The target, a transposase or possibly one domain of it, had this sequence: MLVNWSAPQHVYIVCGKTDLRKGIDGLAMVIAENYGLELDNDSLFLFCGNRNDRFKGLYWDGEGFILLYKRFENSGLRWPRHREDAVALTKSQIKALLEGISPLPQKRIRPAIKGPGY

The starting design, a 68-residue minibinder, had this one: GKSVADIVAEVRKKYPGARLKVRSFRDADGNKVVRVRVFRNNKLIMNIAYFYDDDGDPFPIHFLEKRQ

Structure prediction before any mutation:
Amino acid sequence: MLVNWSAPQHVYIVCGKTDLRKGIDGLAMVIAENYGLELDNDSLFLFCGNRNDRFKGLYWDGEGFILLYKRFENSGLRWPRHREDAVALTKSQIKALLEGISPLPQKRIRPAIKGPGY
Amino acid sequence: GKSVADIVAEVRKKYPGARLKVRSFRDADGNKVVRVRVFRNNKLIMNIAYFYDDDGDPFPIHFLEKRQ
């Protein structure tokens, strides 16, 4: 499978519990009705339910939706329940979450390999 | 890397005229975080946490809380 992602321009973490049985239309409705947001292109919304070992992502690329569902087999997530808990996720947990959405192997972001002397 | 002043300038450009509350702190692993809360008419309209990547460049994560 060849989904070529750069990091999304707009990343939203939806605090609290969301019913992950919802599909694309259900989650889009949650965004519109519960948070009053219109979708900008290149927007990724992240949702967690009752179980902290999984999440869904709803991505809008301007033409269509991609629904992502990831289950961690040997780890879990600390998910913010309220905005006061927004710091419950650390930088490394956020990076791991975003790397888990990308289809490409992710390591440290490295500079372009091209140098002037090539 | 960008300073907190650079982050504030970027947010003011995106939300002209908005009042900002800015706080710097460290997460549980000791990483620097800059939180910017954006207000219009004394109402919070956006909550943004900036984390720093390995090159020292800030990247924003927006946090949404359910409306009542």
């Amino acid at each position: 499978m060849l989904v070529n992602w750069s990091a999304p321009q707009h990343v939203y973490i939806v605090c609290g519990k969301t019913d992950l049985r919802k599909g694309i239309d259900g989650l889009a409705m949650v965004i519109a009705e519960n948070y009053g947001l219109e979708l900008d292109n290149d927007s990724l919304f992240l949702f967690c339910g009752n179980r902290n070992d999984r999440f869904k992502g709803l991505y809008w690329d301007g033409e269509g939706f991609i629904l992502l569902y990831k289950r961690f087999e040997n780890s879990g997530l600390r998910w913010p329940r309220h905005r006061e808990d927004a710091v419950a996720l650390t930088k490394s947990q956020i990076k791991a979450l975003l790397e888990g959405i990308s289809p490409l192997p992710q390591k440290r972001i490295r500079p372009a390999i091209k140098g002037p002397g090539y | 890397g960008k300073s907190v002043a650079d982050i504030v300038a970027e947010v003011r450009k995106k939300y002209p005229g908005a009042r900002l509350k800015v706080r710097s702190f460290r997460d549980a692993d000791g990483n620097k975080v800059v939180r910017v809360r954006v207000f219009r008419n004394n109402k919070l309209i956006m909550n943004i946490a900036y984390f720093y990547d390995d090159d020292g460049d800030p990247f924003p994560i927006h946090f949404l809380e359910k409306r009542q």

The site centred on a target strand running from His10 to Val14. To one side lay the target's Asn34, Tyr35, Leu37 and Phe45, and to the other a stretch of loop and helix from Pro80 to Leu98. The binder, built from a helix and four strands, laid its fourth strand alongside the target's. All structures and binding outcomes here were computed, and none was measured. Each mutant was made from the baseline, meaning the best design so far, and was compared with it.

The first mutant had methionine in place of Phe51 and asparagine in place of Arg67. Versus the baseline, it was predicted to bind far worse. Phe51, on the binder's third strand, had rested against the target's Thr90, Lys91 and Ile94. Arg67, in the tail, had touched the target's Asn34 and hydrogen-bonded to the backbone of Glu33. The mutant could not be placed reliably on the target, so its new contacts were unknown, and either substitution could have been responsible.

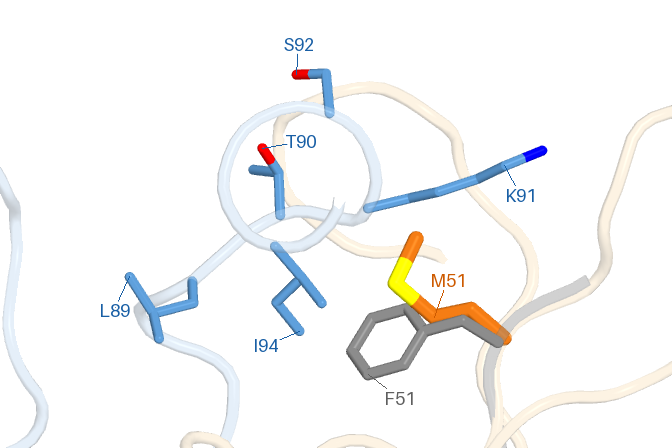
Methionine (orange) in place of Phe51 (gray), overlaid on the earlier pose, with the target's Thr90, Lys91 and Ile94 in blue. Only one of the repeated predictions is pictured each time, with dashes for its possible hydrogen bonds; the text goes by what most predictions agree on, which may be fewer bonds.

Next came valine in place of Glu65 and proline in place of Lys66, both in the tail. The model suggested that these left affinity about where it was. Glu65 had formed a salt bridge with the target's Arg83 and hydrogen bonds to His82 and the Arg83 backbone, but had also sat near the like-charged Glu84. Val65 simply leaned on the target's Cys15 and Arg83, and Pro66 met Cys15, whereas the lysine had only grazed Asn34 and Tyr35. New packing and relief from repulsion may have offset the lost polar bonds. The baseline was retained.

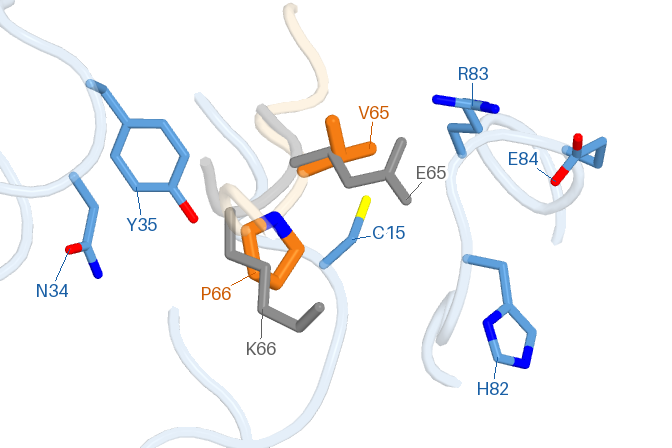
Valine in place of Glu65 and proline in place of Lys66, near the target's Cys15, His82, Arg83 and Glu84.

With proline in place of Leu64, the binder was predicted to associate far less readily with the target, and no dependable pose emerged. Leu64 had done two jobs on the fourth strand. Its side chain nestled among the target's Tyr12, Val14, Tyr35, Leu37 and Phe45, while its backbone hydrogen-bonded to those of Ile13 and Cys15. Proline lacks an amide hydrogen, fits strands poorly and has little reach, so it probably undermined both jobs.

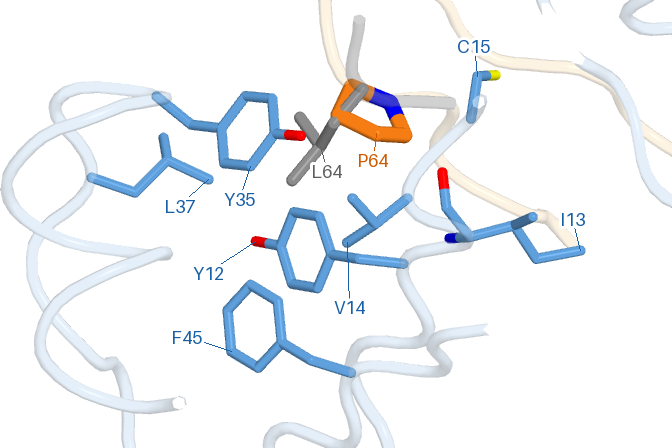
Proline in place of Leu64, overlaid on the earlier pose beside the target's Tyr12, Val14, Tyr35, Leu37 and Phe45.

When serine was introduced in place of Phe51, together with glutamine in place of Arg67, predicted binding was weakened. Again the pose was too uncertain to read. Serine is too small and polar to cover the target's Ile94 as a phenyl ring does, and glutamine lacks arginine's charge and length. Because the same two positions had changed together again, their effects remained entangled.

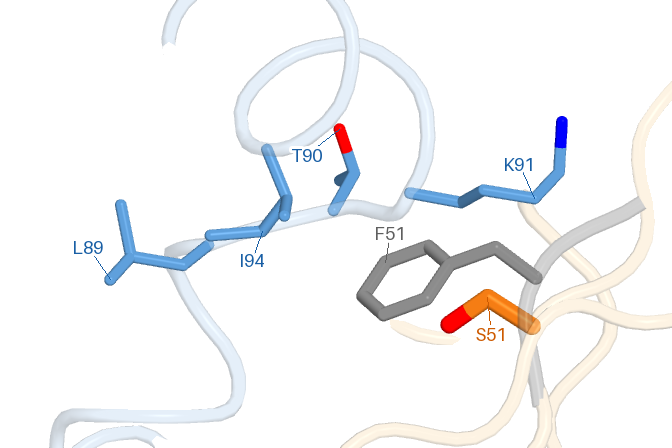
Serine in place of Phe51, near the target's Thr90, Lys91 and Ile94.

A mutant with tyrosine in place of His62 and glutamine in place of Glu65 formed a tighter predicted complex than the baseline did. Tyr62 kept the backbone pairing with the target's Val11 and Ile13. It gave up a further hydrogen bond to the Val11 backbone but packed against Val11 as well as Tyr12. Gln65 lost the salt bridge and the bond to the target's His82, yet still touched His82 and Arg83 and bonded to the latter's backbone. The binder's Phe63 also reached Arg83. A broader ring, the removal of a negative charge near the target's Glu84, or both might have helped. This became the baseline.

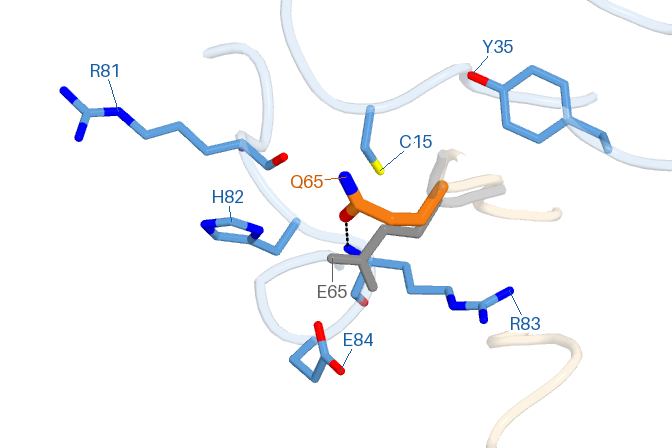
Glutamine in place of Glu65, beside the target's His82, Arg83 and Glu84.

Versus this new baseline, aspartate in place of Phe63 was expected to bind far worse. The phenylalanine had occupied a largely nonpolar hollow formed by the target's Ile13, Cys15, Pro80, Arg83 and Ala86. No credible pose was found for the mutant. A short carboxylate would probably leave that hollow unfilled and be costly to strip of water, even with an arginine nearby.

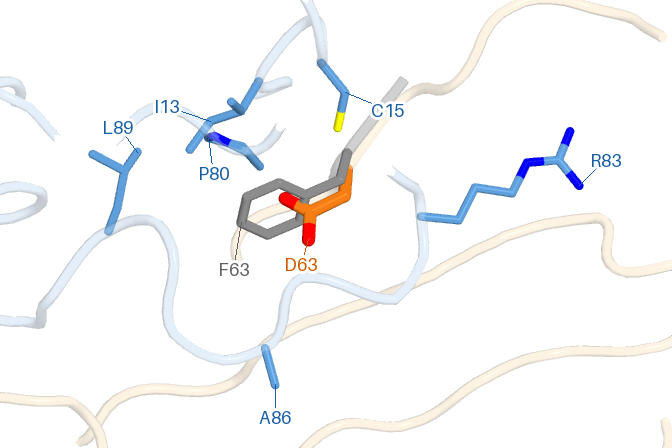
Aspartate in place of Phe63, among the target's Ile13, Cys15, Pro80, Arg83 and Ala86.

The model suggested that glutamine in place of Met46 lowered affinity. This third-strand methionine had only brushed the target's Tyr12 and Arg83, and the glutamine brushed Arg83 alone. Such faint contacts did not explain the result well.

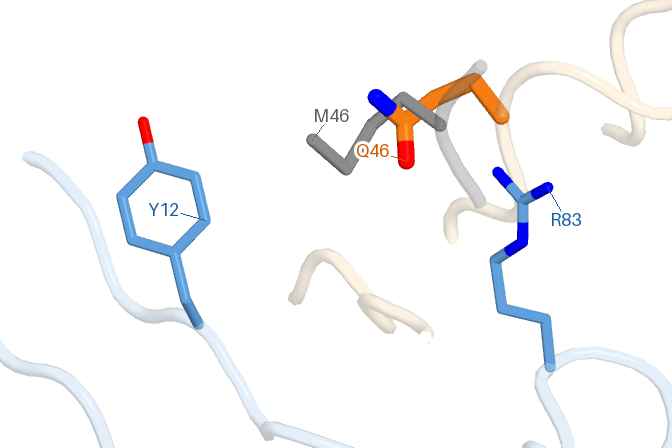
Glutamine in place of Met46, with the target's Tyr12 and Arg83.

The target was predicted to associate more readily with a mutant carrying leucine in place of Asn47. The asparagine, also on the third strand, had touched the target's Arg83 and hydrogen-bonded to its backbone. Leucine kept only the packing, and the binder's Phe63 lost its own contact with Arg83. Arginine has a long hydrocarbon stem, so a nonpolar neighbour may have suited it better, and leucine also tends to favor strands more than asparagine does. Leu47 was carried forward.

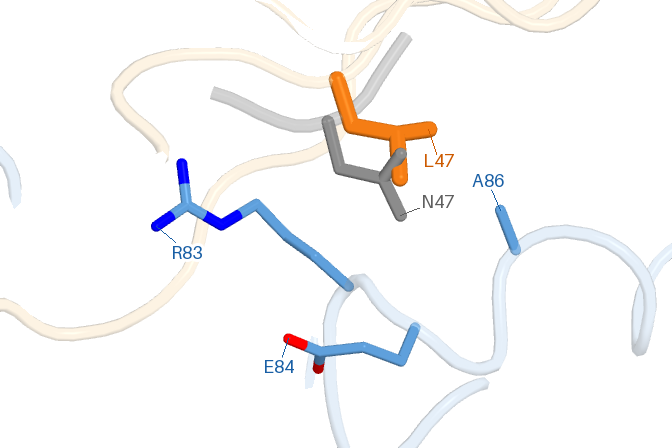
Leucine in place of Asn47, beside the target's Arg83, Glu84 and Ala86.

When arginine in place of Lys14 and leucine in place of Ala49 were introduced together, predicted binding improved. Lys14, on the binder's helix, had scarcely reached the target's His10 and Tyr12. Arginine, with its broad guanidinium group, hydrogen-bonded to both, lay against His10 and formed a salt bridge with Asp40. On the third strand, Leu49 reached the target's Ala86, where alanine had made no lasting contact. The binder's Tyr62, Phe63 and Lys66 also gained contacts with the target's His10, Arg83 and Asn34, respectively. Either substitution could have supplied the benefit, and both joined the baseline.

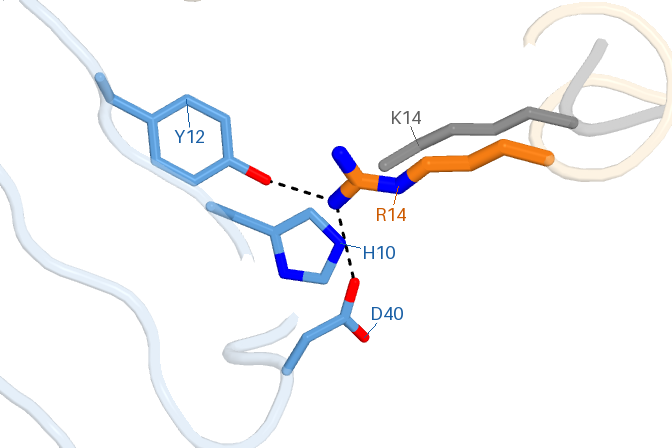
Arginine in place of Lys14, with the target's His10, Tyr12 and Asp40.

With aspartate in place of Asn31, the modelled complex was about as tight as the baseline's. Both versions of this second-strand residue rested against the target's Lys91, but the added negative charge produced no salt bridge. Elsewhere, the binder's Arg67 lost a backbone hydrogen bond with the target's Asn34. The substitution was not kept.

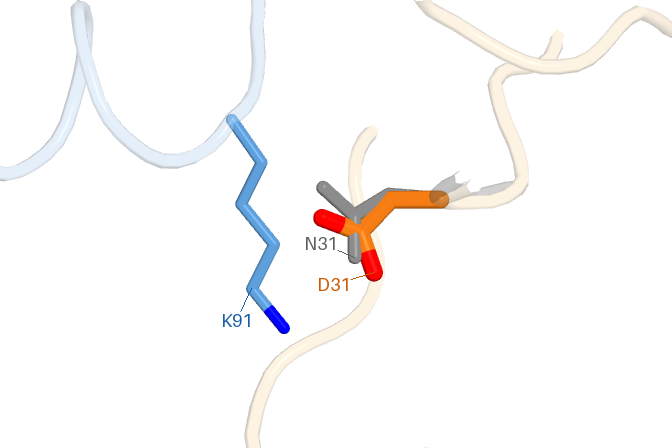
Aspartate in place of Asn31, next to the target's Lys91.

Versus the baseline, tryptophan in place of Phe59 was predicted to bind worse. The phenylalanine, on the fourth strand, had hardly touched the target's Ile94, whereas tryptophan pressed against Lys91, Ile94 and Lys95. The binder's Asp29 gained a hydrogen bond to the target's Thr90, but Phe51 lost contact with that threonine, and the tail loosened from the target's Asn34 and Tyr35. The larger ring may have won local contact at the expense of the overall fit.

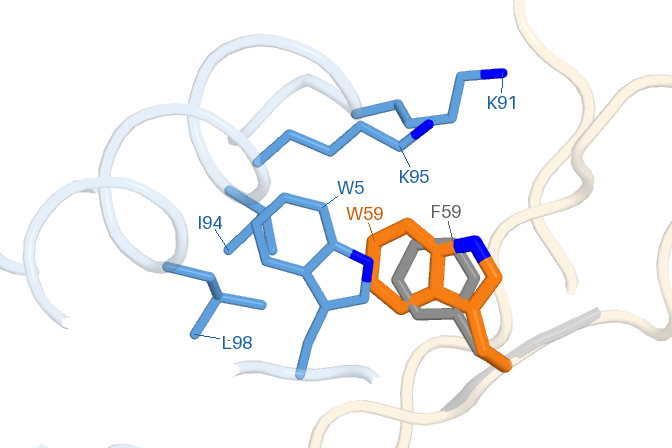
Tryptophan in place of Phe59, near the target's Lys91, Ile94 and Lys95.

The model suggested that arginine in place of Lys21 left affinity essentially as it was. Neither side chain made steady contact with the target from this first-strand position, and the charge was conserved. The baseline stood.

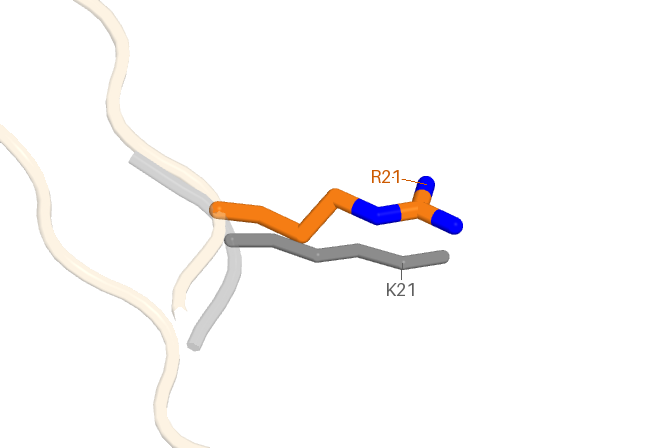
Arginine in place of Lys21, with no target residue close enough to draw.

Proline in place of Leu64 was then tested on the updated baseline, and this mutant was predicted to associate far less readily. It had no trustworthy pose. The intervening gains evidently could not make up for disturbing leucine's hydrophobic contacts and its backbone pairing with the target's Ile13 and Cys15.

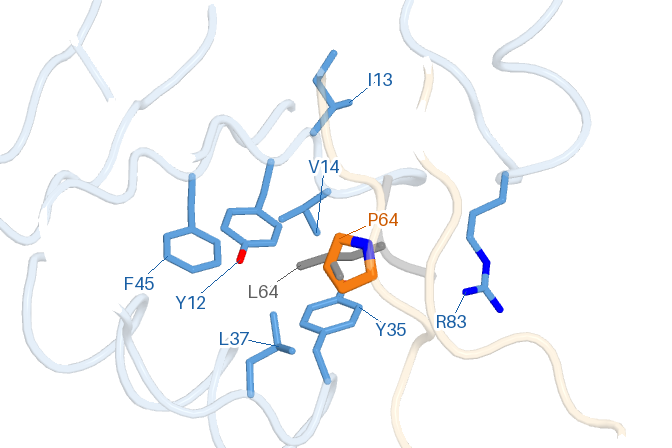
Proline in place of Leu64, superimposed on the earlier pose near the target's Tyr12, Ile13, Val14 and Phe45.

When tryptophan was introduced in place of Ile61, computed binding weakened. The isoleucine had fitted against the target's Val11, Ile13 and Ile94. Tryptophan kept those partners and added Leu98, while the binder's Phe59 gained Val11. However, the binder's Phe25 parted from the target's Val87, and its Asp54 lost a salt bridge with the target's Lys91. As at position 59, extra bulk seemed to unsettle contacts elsewhere.

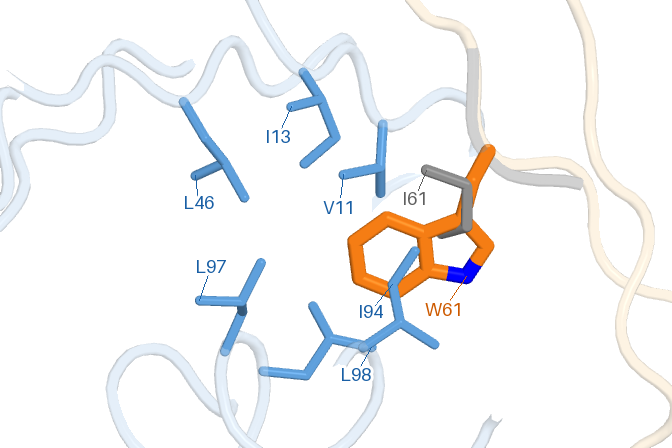
Tryptophan in place of Ile61, among the target's Val11, Ile13, Ile94 and Leu98.

A mutant with arginine in place of Ala9 and proline in place of Leu64 gave a far weaker predicted complex, with no reliable placement. Ala9, on the binder's helix, had made no sustained contact with the target. Leu64 had been deeply engaged, and the proline alone had already caused a loss of this size.

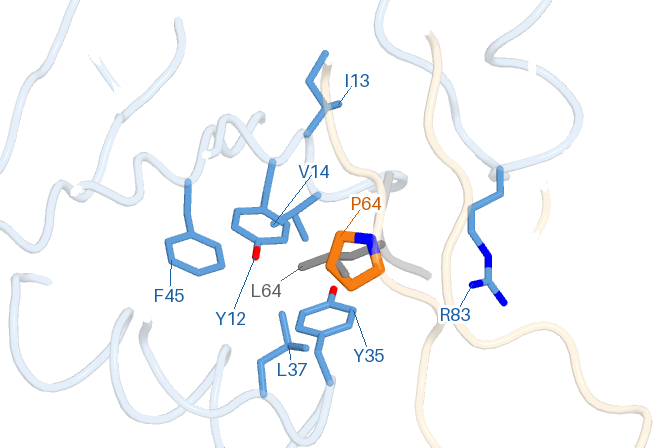
Proline in place of Leu64 in the Arg9 mutant, overlaid on the earlier pose by the target's Tyr12, Val14 and Tyr35.

Versus the baseline, tryptophan in place of Phe59 combined with proline in place of Leu64 was expected to bind far worse. The binder shifted to a different pose, in which Pro64 made a backbone hydrogen bond to the target's Trp60 and Trp59 had no steady partner. The binder's Leu44 and Leu47 left the target's Arg83, and its Leu49 left Ala86. Each substitution had been unfavorable alone, the proline much more so, making disrupted strand pairing the likelier cause of the move.

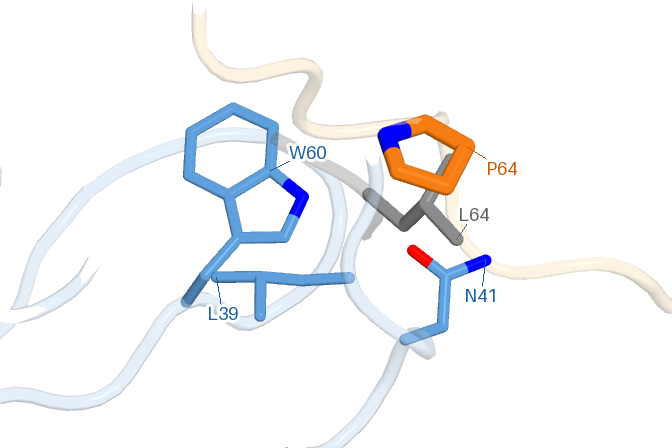
Proline in place of Leu64, with the old binder laid onto the new pose near the target's Leu39, Asn41 and Trp60.

For arginine in place of Ala9 on its own, the model suggested about the same affinity as before. Like the alanine, it made no lasting contact with the target. This supported the proline as the cause of the loss when the two were combined. Arg9 was not retained.

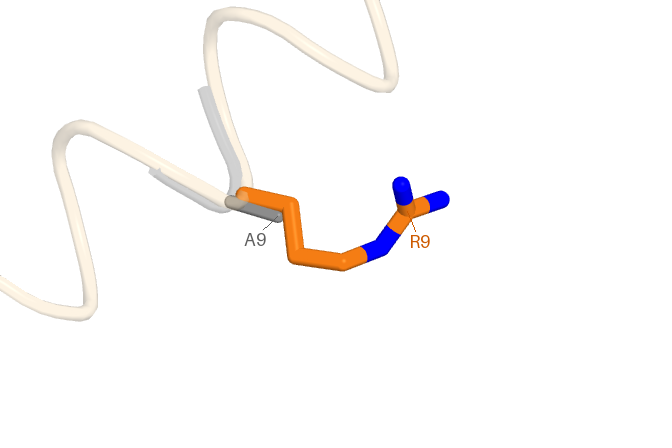
Arginine in place of Ala9, with no target residue near enough to show.

A mutant with asparagine in place of Phe51 and tyrosine in place of Phe63 was predicted to associate less readily than the baseline. Asn51 only skimmed the target's Ile94 and no longer packed against Thr90 or Lys91. Tyr63 stayed against the target's Ile13, Cys15, Pro80 and Ala86 but lost Arg83 and Leu89. The binder's Asp29 gained a hydrogen bond, while its Asp27 and Tyr62 shed contacts and Asp54 lost its salt bridge. Both substitutions brought polar groups to nonpolar surfaces, and either might have accounted for the decline.

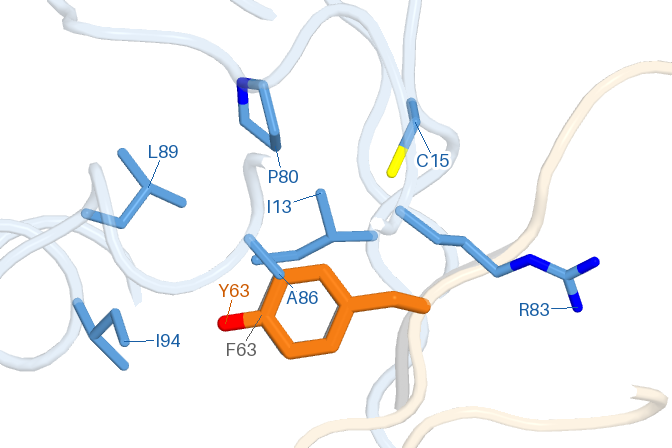
Tyrosine in place of Phe63, among the target's Ile13, Cys15, Pro80, Ala86 and Leu89.

When histidine in place of Asp27 and glutamine in place of Phe63 were introduced, predicted binding was greatly weakened and the pose became uncertain. Asp27, on the first strand, had touched the target's Thr90 and hydrogen-bonded to the backbone of Lys91. Losing the ring at position 63 was a plausible cause, given the earlier aspartate mutant, although the histidine could have contributed.

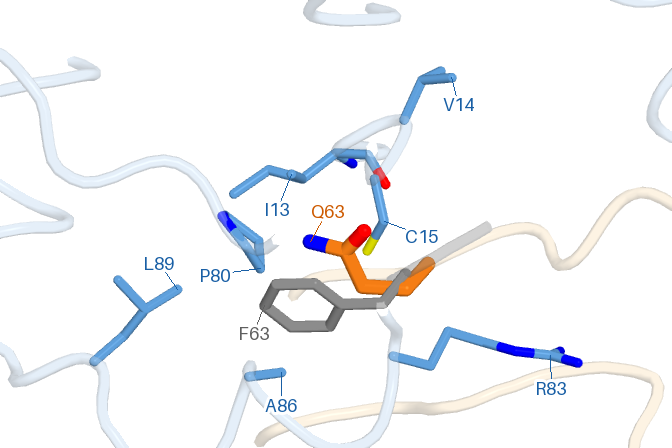
Glutamine in place of Phe63, overlaid on the earlier pose among the target's Ile13, Cys15, Pro80 and Ala86.

The best design overall was therefore the baseline carrying Arg14, Leu47, Leu49, Tyr62 and Gln65. It was predicted to bind far better than the starting design, with a confidently modelled interface. Its sequence was: GKSVADIVAEVRKRYPGARLKVRSFRDADGNKVVRVRVFRNNKLIMLILYFYDDDGDPFPIYFLQKRQ

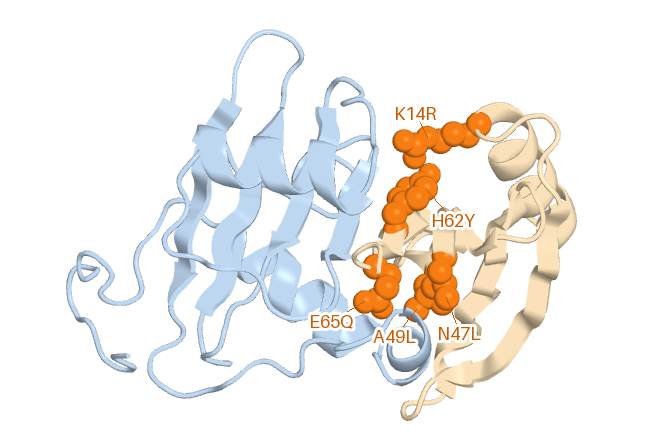
The final complex, with the target in pale blue, the binder in pale orange and the side chains that differ from the start as orange spheres.

Taken together, the predictions favored a binder whose residues 62 and 64 paired backbone to backbone with the target's Val11, Ile13 and Cys15, with well-fitted hydrophobic side chains along that strand. These were isoleucine at 61 against the target's Ile94, phenylalanine at 63 in the hollow by Pro80 and Ala86, and leucine at 64 against Tyr35, Leu37 and Phe45. Leucine at 47 was preferred beside the target's Arg83. Phenylalanine at 51 also seemed worth keeping, though it was never changed alone. Tyrosine at 62 with neutral glutamine at 65 was favored as a pair, as was leucine at 49 with an arginine at 14 that reached the target's His10, Tyr12 and Asp40.

The predictions argued most strongly against proline at 64 and aspartate at 63, and other polar replacements at 63 also appeared only in weaker mutants. They further disfavored tryptophan at 59 or 61 and glutamine at 46, while the substitutions at 9, 21 and 31 made little difference. Added bulk was favored where it reached unused target surface and left the rest of the interface seated.